The target was Baculoviral IAP repeat-containing protein 5 from Cnidaria.

Target sequence: MIEENNNLEFSMHMEKNRKATFVDWPYDDESCLCNSKNMAEAGFFRLKSENEPDLVKCFVCLKQLDGWEPEDDPWKEHKYHSSKCAFIKLNKKECDWTMDDFLKIEAERQKSRVRFHIEQQIEHYKQEAVKSREFIEKII

Starting nanobody binder (both chains numbered sequentially): EVQLVESGGGLVQAGGSLGLSCSASGLDVSFYANGWYRQAPGKQREFVARIYRSGREIYADTVKGRFTISRDNAKNTVYLQMNSLKPEDTAVYYCSSREKFGAPYWGQGTLVTVSS

Structure prediction before any mutation:
Amino acid sequence: MIEENNNLEFSMHMEKNRKATFVDWPYDDESCLCNSKNMAEAGFFRLKSENEPDLVKCFVCLKQLDGWEPEDDPWKEHKYHSSKCAFIKLNKKECDWTMDDFLKIEAERQKSRVRFHIEQQIEHYKQEAVKSREFIEKII
Amino acid sequence: EVQLVESGGGLVQAGGSLGLSCSASGLDVSFYANGWYRQAPGKQREFVARIYRSGREIYADTVKGRFTISRDNAKNTVYLQMNSLKPEDTAVYYCSSREKFGAPYWGQGTLVTVSS
């Protein structure tokens, strides 16, 4: 699971690869601020989801956002919802990145993947604790 | 407290039409993105349609051209007009309302059965 997504999400370092994920994006007319171009520039790629047609994820901080409105500015929303994201803090166009910038972003991306995995494990243990408490309550 | 109440479900012949309503209380639908989802027995809940605050509408590919979402802000009600119904449209239909980037509120659902 975590290993299978790593190769795809690593390719999302390239803005053009992020933009390519926005096939049939609902907001791609020129009047929308949250168009695929602006989404990709803000670090987002689209997640395929049968449940949420506008679900996107940042390739660095892994923040997922949906519920977009045409007037939403992807950069501003990314910054507001994930102000500590290294991609947001770097604030450089892709063409201006140095190798040092790339390595720092990749290190932060890997930290985010580890943090996400740990959070998933904590949630799993919380659910197991609930089941155990419910079992104990039944035998008392 | 927020409540979403669906109505209008029932049994309909294939090729027929059915209109669903979602009455909201405890929130003003004009400030939310409003949507319809459905869940067939043994399947995951799937997206059907959404109407945004701006009035922009989006639809699942499986219902485009057949279903129309609308909203009446004065009645605080969201609608789903379903035409050219197919047996595959049989499901429990759920109304949803959500703030931008927030967790959705859900209704209790209304059953739609399409017989062949």
């Amino acid at each position: 699971m975590i290993e299978e997504n790593n190769n795809l999400e690593f390719s999302m370092h390239m803005e053009k690869n992020r933009k390519a994920t926005f096939v049939d994006w609902p907001y791609d007319d020129e009047s929308c601020l949250c168009n695929s171009k602006n989404m990709a520039e803000a670090g987002f790629f689209r997640l395929k989801s049968e449940n949420e047609p506008d679900l996107v994820k940042c390739f660095v901080c892994l923040k997922q956002l949906d519920g977009w409105e045409p007037e939403d500015d992807p950069w501003k929303e990314h910054k507001y919802h994930s102000s500590k994201c290294a991609f947001i803090k770097l604030n450089k166009k892709e063409c201006d990145w140095t190798m040092d910038d790339f390595l720092k972003i990749e290190a932060e991306r890997q930290k985010s993947r580890v943090r996400f995995h740990i959070e998933q494990q904590i949630e799993h243990y919380k659910q197991e604790a609930v089941k155990s408490r419910e079992f104990i309550e039944k035998i008392i | 407290e927020v409540q979403l109440v669906e109505s209008g479900g029932g049994l309909v012949q294939a090729g027929g039409s059915l209109g669903l309503s979602c009455s909201a209380s405890g929130l003003d639908v004009s400030f939310y993105a409003n949507g319809w989802y459905r869940q067939a027995p043994g399947k995951q809940r799937e997206f059907v349609a959404r109407i945004y605050r701006s009035g922009r509408e989006i639809y699942a590919d499986t219902v485009k051209g057949r279903f129309t979402i609308s909203r009446d802000n004065a009645k605080n009600t969201v609608y789903l007009q379903m035409n050219s119904l197919k047996p595959e449209d049989t499901a429990v239909y759920y109304c949803s309302s959500r703030e931008k980037f927030g967790a959705p509120y859900w209704g209790q659902g209304t059953l739609v059965t399409v017989s062949s």

All structures and outcomes below were computed, and none was confirmed by experiment.

## Trial 1: F101H

The binder's F101, in CDR3, lay against target L65, D66, W68, E77 and H81. F101H — predicted call: better, making it the current lead. Histidine still touched L65, W68 and H81, and added hydrogen bonds to E77 and the backbone of D66 and G67; binder R98 also settled against G67. A polar ring probably suited this partly polar site.

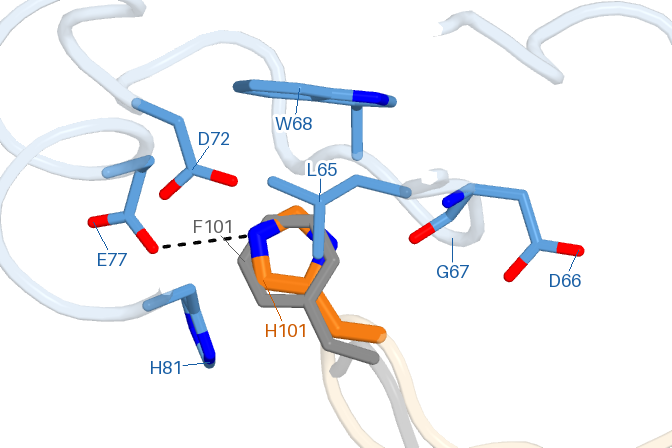
F101H with target L65, D66, G67, W68, E77 and H81; old side chain gray, new orange, target residues blue. These views use one predicted model apiece and draw its polar contacts as dashes; the text follows the consensus of the predictions, so the two can differ.

## Trial 2: R50I

In CDR2, R50 formed salt bridges with target E52 and D54. The predicted affinity conferred by R50I trailed far behind that of the current lead. No reliable pose emerged, plausibly because isoleucine left those acidic residues without their positive partner.

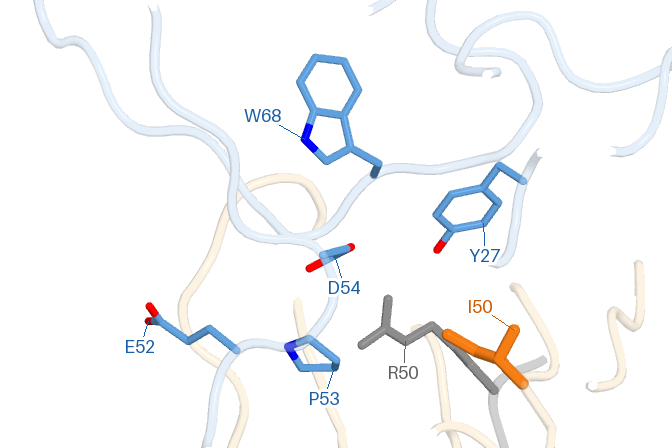
R50I with target E52, P53 and D54.

## Trial 3: I58V

The binder's I58, also in CDR2, rested on target P26. Entry — I58V against the target: a predicted regression from the current lead. The binder's placement became uncertain. Valine, one carbon shorter, may have reached the proline less well.

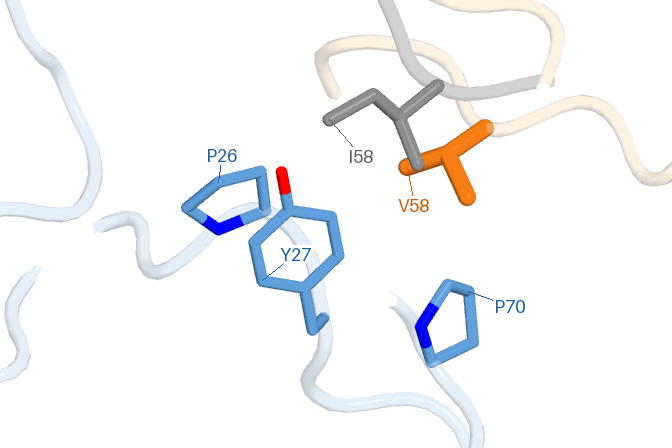
I58V with target P26, Y27 and P70.

## Trial 4: R98P

R98, in CDR3, paired with target E52 and D66 and lay against G67. Bearing the R98P substitution, the binder was predicted to bind far less strongly, and could not be placed with confidence. Proline removed the charge and may also have distorted the loop.

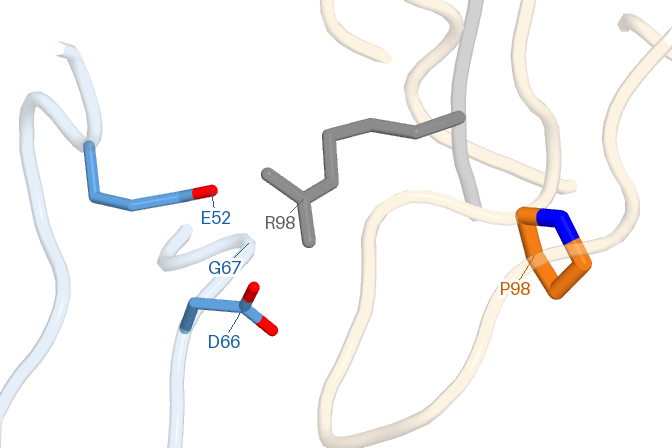
R98P with target E52, D66 and G67.

## Trial 5: P104T

The binder's P104, in CDR3, had no lasting contact with the target. P104T — predicted call: far worse. The modelled pose was unreliable. Contacts did not explain this, though proline's rigidity may have helped hold CDR3 in shape.

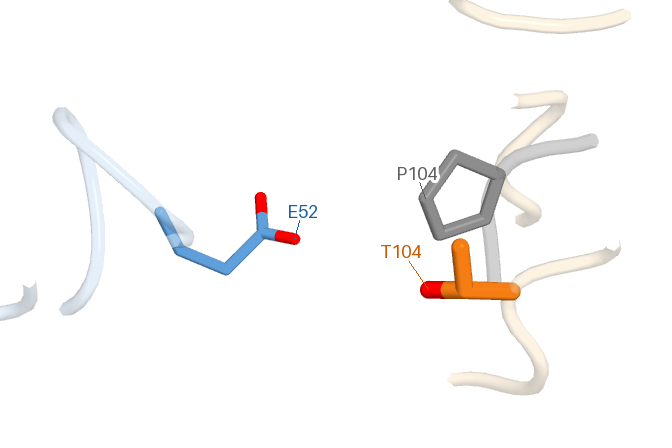
P104T with target E52.

## Trial 6: I58R

I58R put a long, charged side chain where isoleucine touched target P26. The predicted affinity it conferred fell far below that of the current lead. No dependable pose was found; arginine was presumably a poor match for a small nonpolar contact.

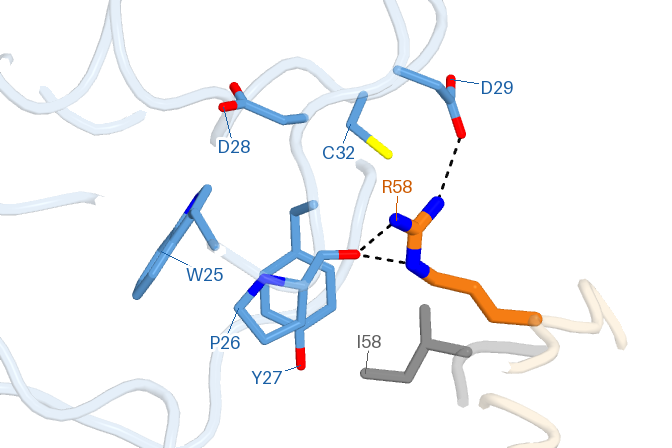
I58R with target P26, Y27, D28 and D29.

## Trial 7: H101N

The binder's H101 touched target L65, W68 and H81 and hydrogen-bonded to D66, G67 and E77. Entry — H101N: a predicted step back from the current lead. The complex was too uncertain to assign contacts. Asparagine can hydrogen-bond but lacks a ring, suggesting that polarity alone was insufficient.

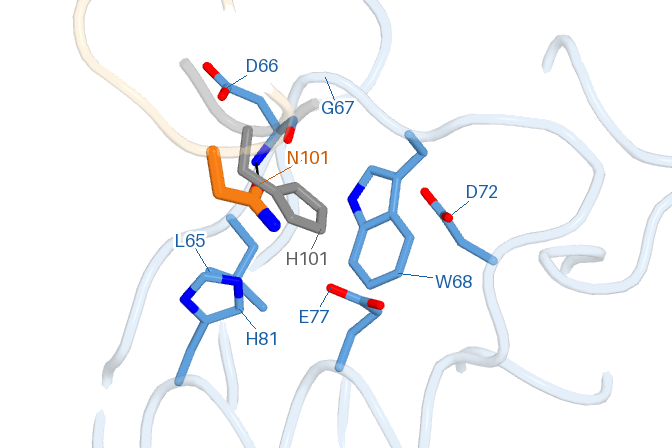
H101N with target L65, D66, G67, W68, E77 and H81.

## Trial 8: R56F

R56, in CDR2, made a salt bridge with target D29. Bearing R56F, the binder was predicted to bind more strongly, and it became the current lead. Phenylalanine lay against target Y27, D29, C32 and P70, while binder K100 stopped packing against D72. Covering this largely nonpolar patch apparently outweighed the lost charge pair.

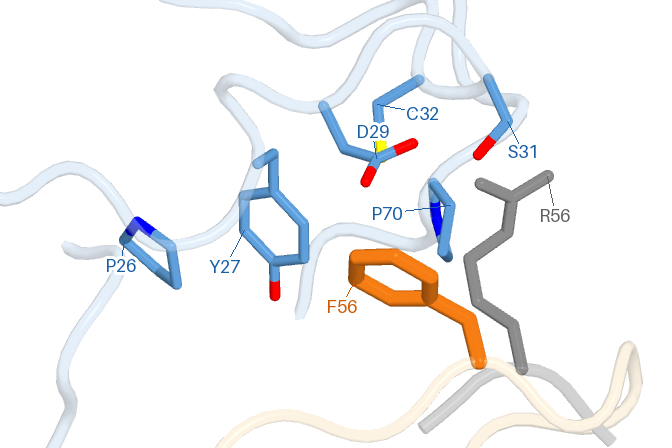
R56F with target Y27, D29, C32 and P70.

## Trial 9: F56P

The binder's F56 spanned target Y27, D29, C32 and P70. F56P — predicted call: worse. Proline kept only the P70 contact, suggesting that the patch called for a broad side chain as well as a nonpolar one.

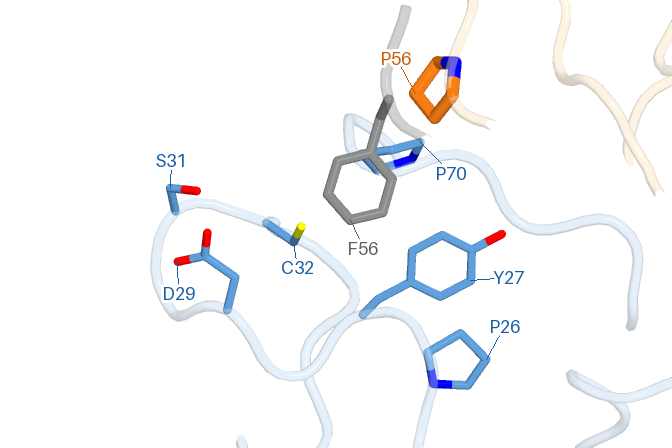
F56P with target Y27, D29, C32 and P70.

## Trial 10: A33G

In CDR1, A33 only grazed target E69. The predicted affinity conferred by A33G roughly equalled that of the current lead, which was retained. Glycine made no persistent contact, so the methyl group had probably contributed little.

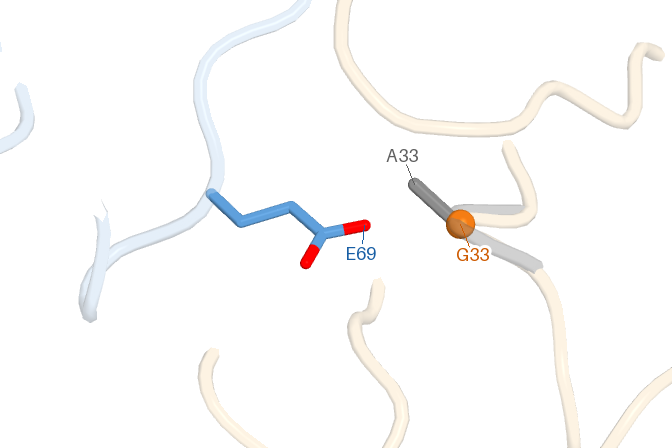
A33G with target E69.

## Trial 11: I58R

I58R was tried again, now with F56 present and I58 touching target Y27 as well as P26. Entry — I58R: a large predicted regression from the current lead. The pose was again unresolved, consistent with a mismatch between arginine and these rings in either background.

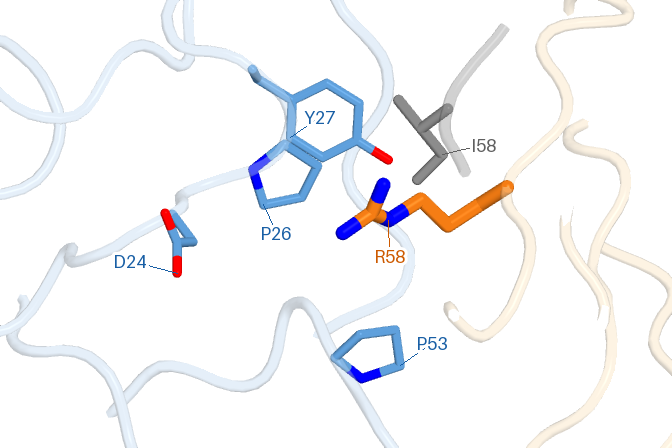
I58R with target D24, P26, Y27 and P53.

## Trial 12: Y52H

The binder's Y52, in CDR2, lay against target Y27, E69 and P70, hydrogen-bonding to Y27 and the W68 backbone. Bearing Y52H, the binder was predicted to bind far more strongly, and it became the current lead. Histidine kept the packing and the Y27 bond, and traded the W68 bond for one to E69. The smaller ring probably placed a donor better for that glutamate. The gain came despite binder E46 drawing near the like-charged target E50.

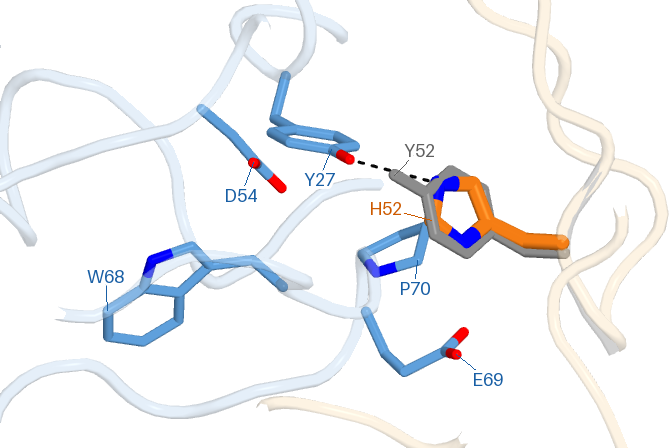
Y52H with target Y27, W68, E69 and P70.

## Trial 13: K100R

K100, in CDR3, touched target E69 and formed salt bridges with D72 and E77. K100R — predicted call: about the same, so lysine stayed. Arginine lay against E69 and D72 and paired with E71 and D72. This acidic cluster seemed to accept either positive side chain.

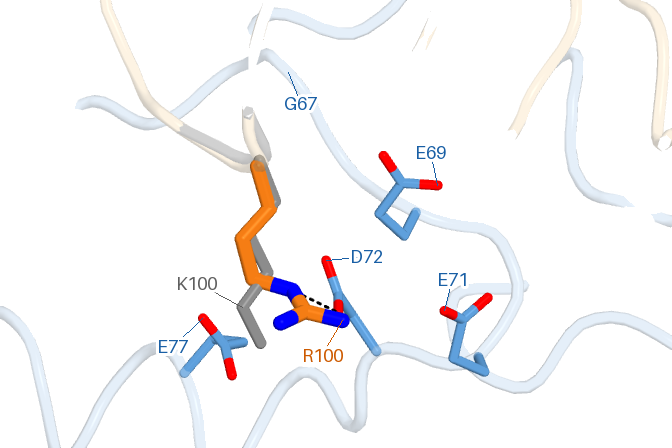
K100R with target E69, E71, D72 and E77.

## Trial 14: R98T

The binder's R98 still bridged target E52 and D66 and touched G67. The predicted affinity conferred by R98T trailed that of the current lead. Threonine made no stable contact, probably being too short and lacking the charge. Binder H101 also lost target L65, although K100 regained its packing against D72.

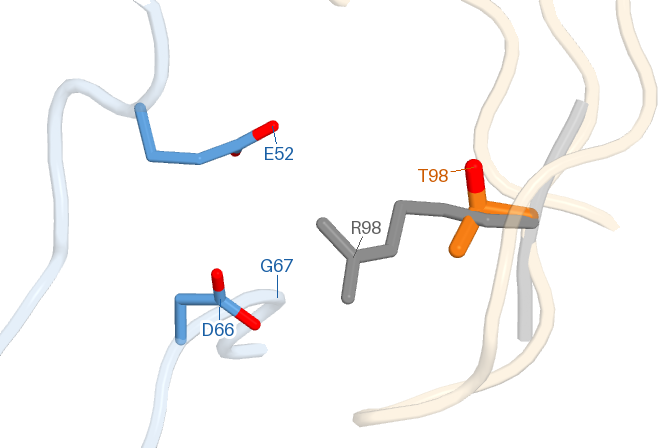
R98T with target E52, D66 and G67.

## Trial 15: H101W

H101W enlarged the ring that sat among target L65, W68 and H81 and bonded to D66, G67 and E77. Entry — H101W: a predicted regression from the current lead. Tryptophan touched only E77 and H81, without the hydrogen bonds, and was likely too bulky to sit as histidine had.

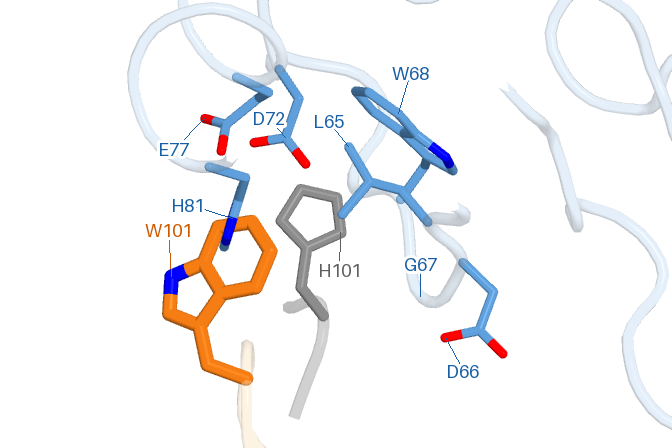
H101W with target L65, D66, G67, W68, E77 and H81.

## Trial 16: I58G

I58G removed the side chain resting on target P26 and Y27. With this substitution, the binder was predicted to bind less strongly. Glycine held neither contact, and binder K100 lost its packing against E69. Together with valine and arginine, this pointed to a need for nonpolar bulk of about isoleucine's size.

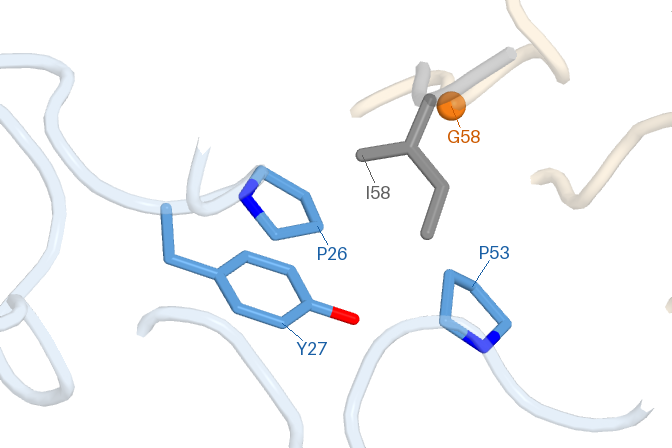
I58G with target P26, Y27 and P53.

## Trial 17: R98S

R98S put a small hydroxyl side chain in place of the arginine contacting target E52, D66 and G67. The predicted call: worse. Like threonine, serine had no steady partner, and the missing salt bridges were the likely cause.

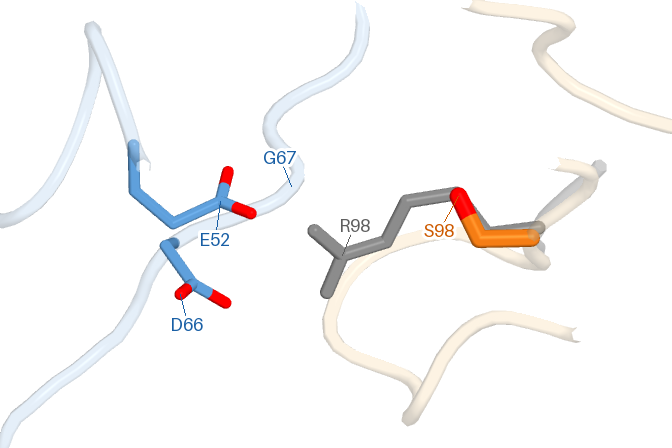
R98S with target E52, D66 and G67.

## Trial 18: R98Y

R98Y exchanged the same arginine, partner of target E52 and D66, for an aromatic ring. The predicted affinity it conferred lagged far behind that of the current lead. Tyrosine found no lasting contact. Elsewhere, binder Y37 stopped packing against E52, H52 lost its hydrogen bond to E69, and H101 lost L65. Uncharged bulk seemingly disturbed the wider interface besides removing the salt bridges.

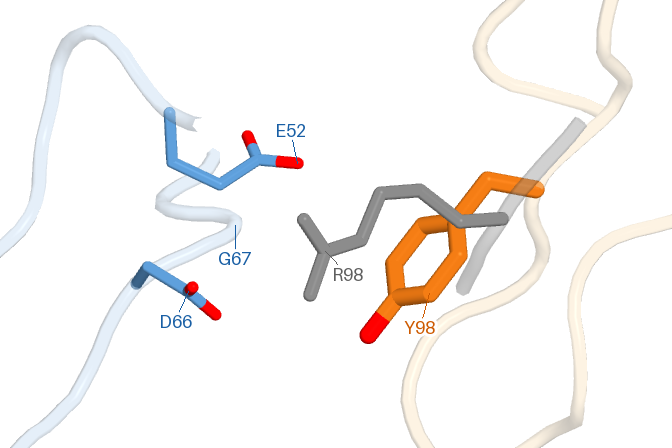
R98Y with target E52, D66 and G67.

## The best design and what the target wants

The best design carried F101H/R56F/Y52H. It was predicted to bind far better than the starting nanobody, with a confidently modelled interface.

Final sequence: EVQLVESGGGLVQAGGSLGLSCSASGLDVSFYANGWYRQAPGKQREFVARIHRSGFEIYADTVKGRFTISRDNAKNTVYLQMNSLKPEDTAVYYCSSREKHGAPYWGQGTLVTVSS

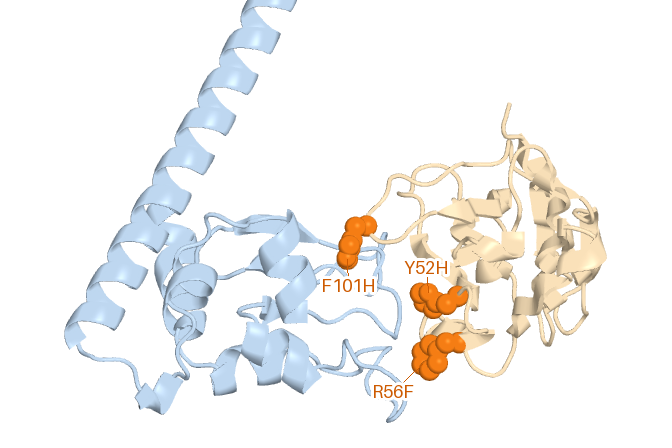
The final complex, with the target pale blue, the binder pale orange and side chains that differ from the start as orange spheres.

The predictions favored positive charge facing this acidic, loop-rich site: binder R50 for target E52 and D54, binder R98 for E52 and D66, and lysine or arginine at binder position 100 near D72. They favored histidine, a compact ring that both packs and hydrogen-bonds, at binder position 52 beside target Y27 and E69, and at 101 among L65, W68, E77 and H81. The less polar surface around target P26, Y27, C32 and P70 was best served by binder F56 and I58. Binder Y37, F47 and R53 also contacted the target but were never varied.

The predictions argued against removing the charge at binder position 50 or 98, shrinking 56 or 58, placing arginine at 58, and using asparagine or tryptophan at 101. They also favored keeping binder P104, even though it made no steady contact with the target.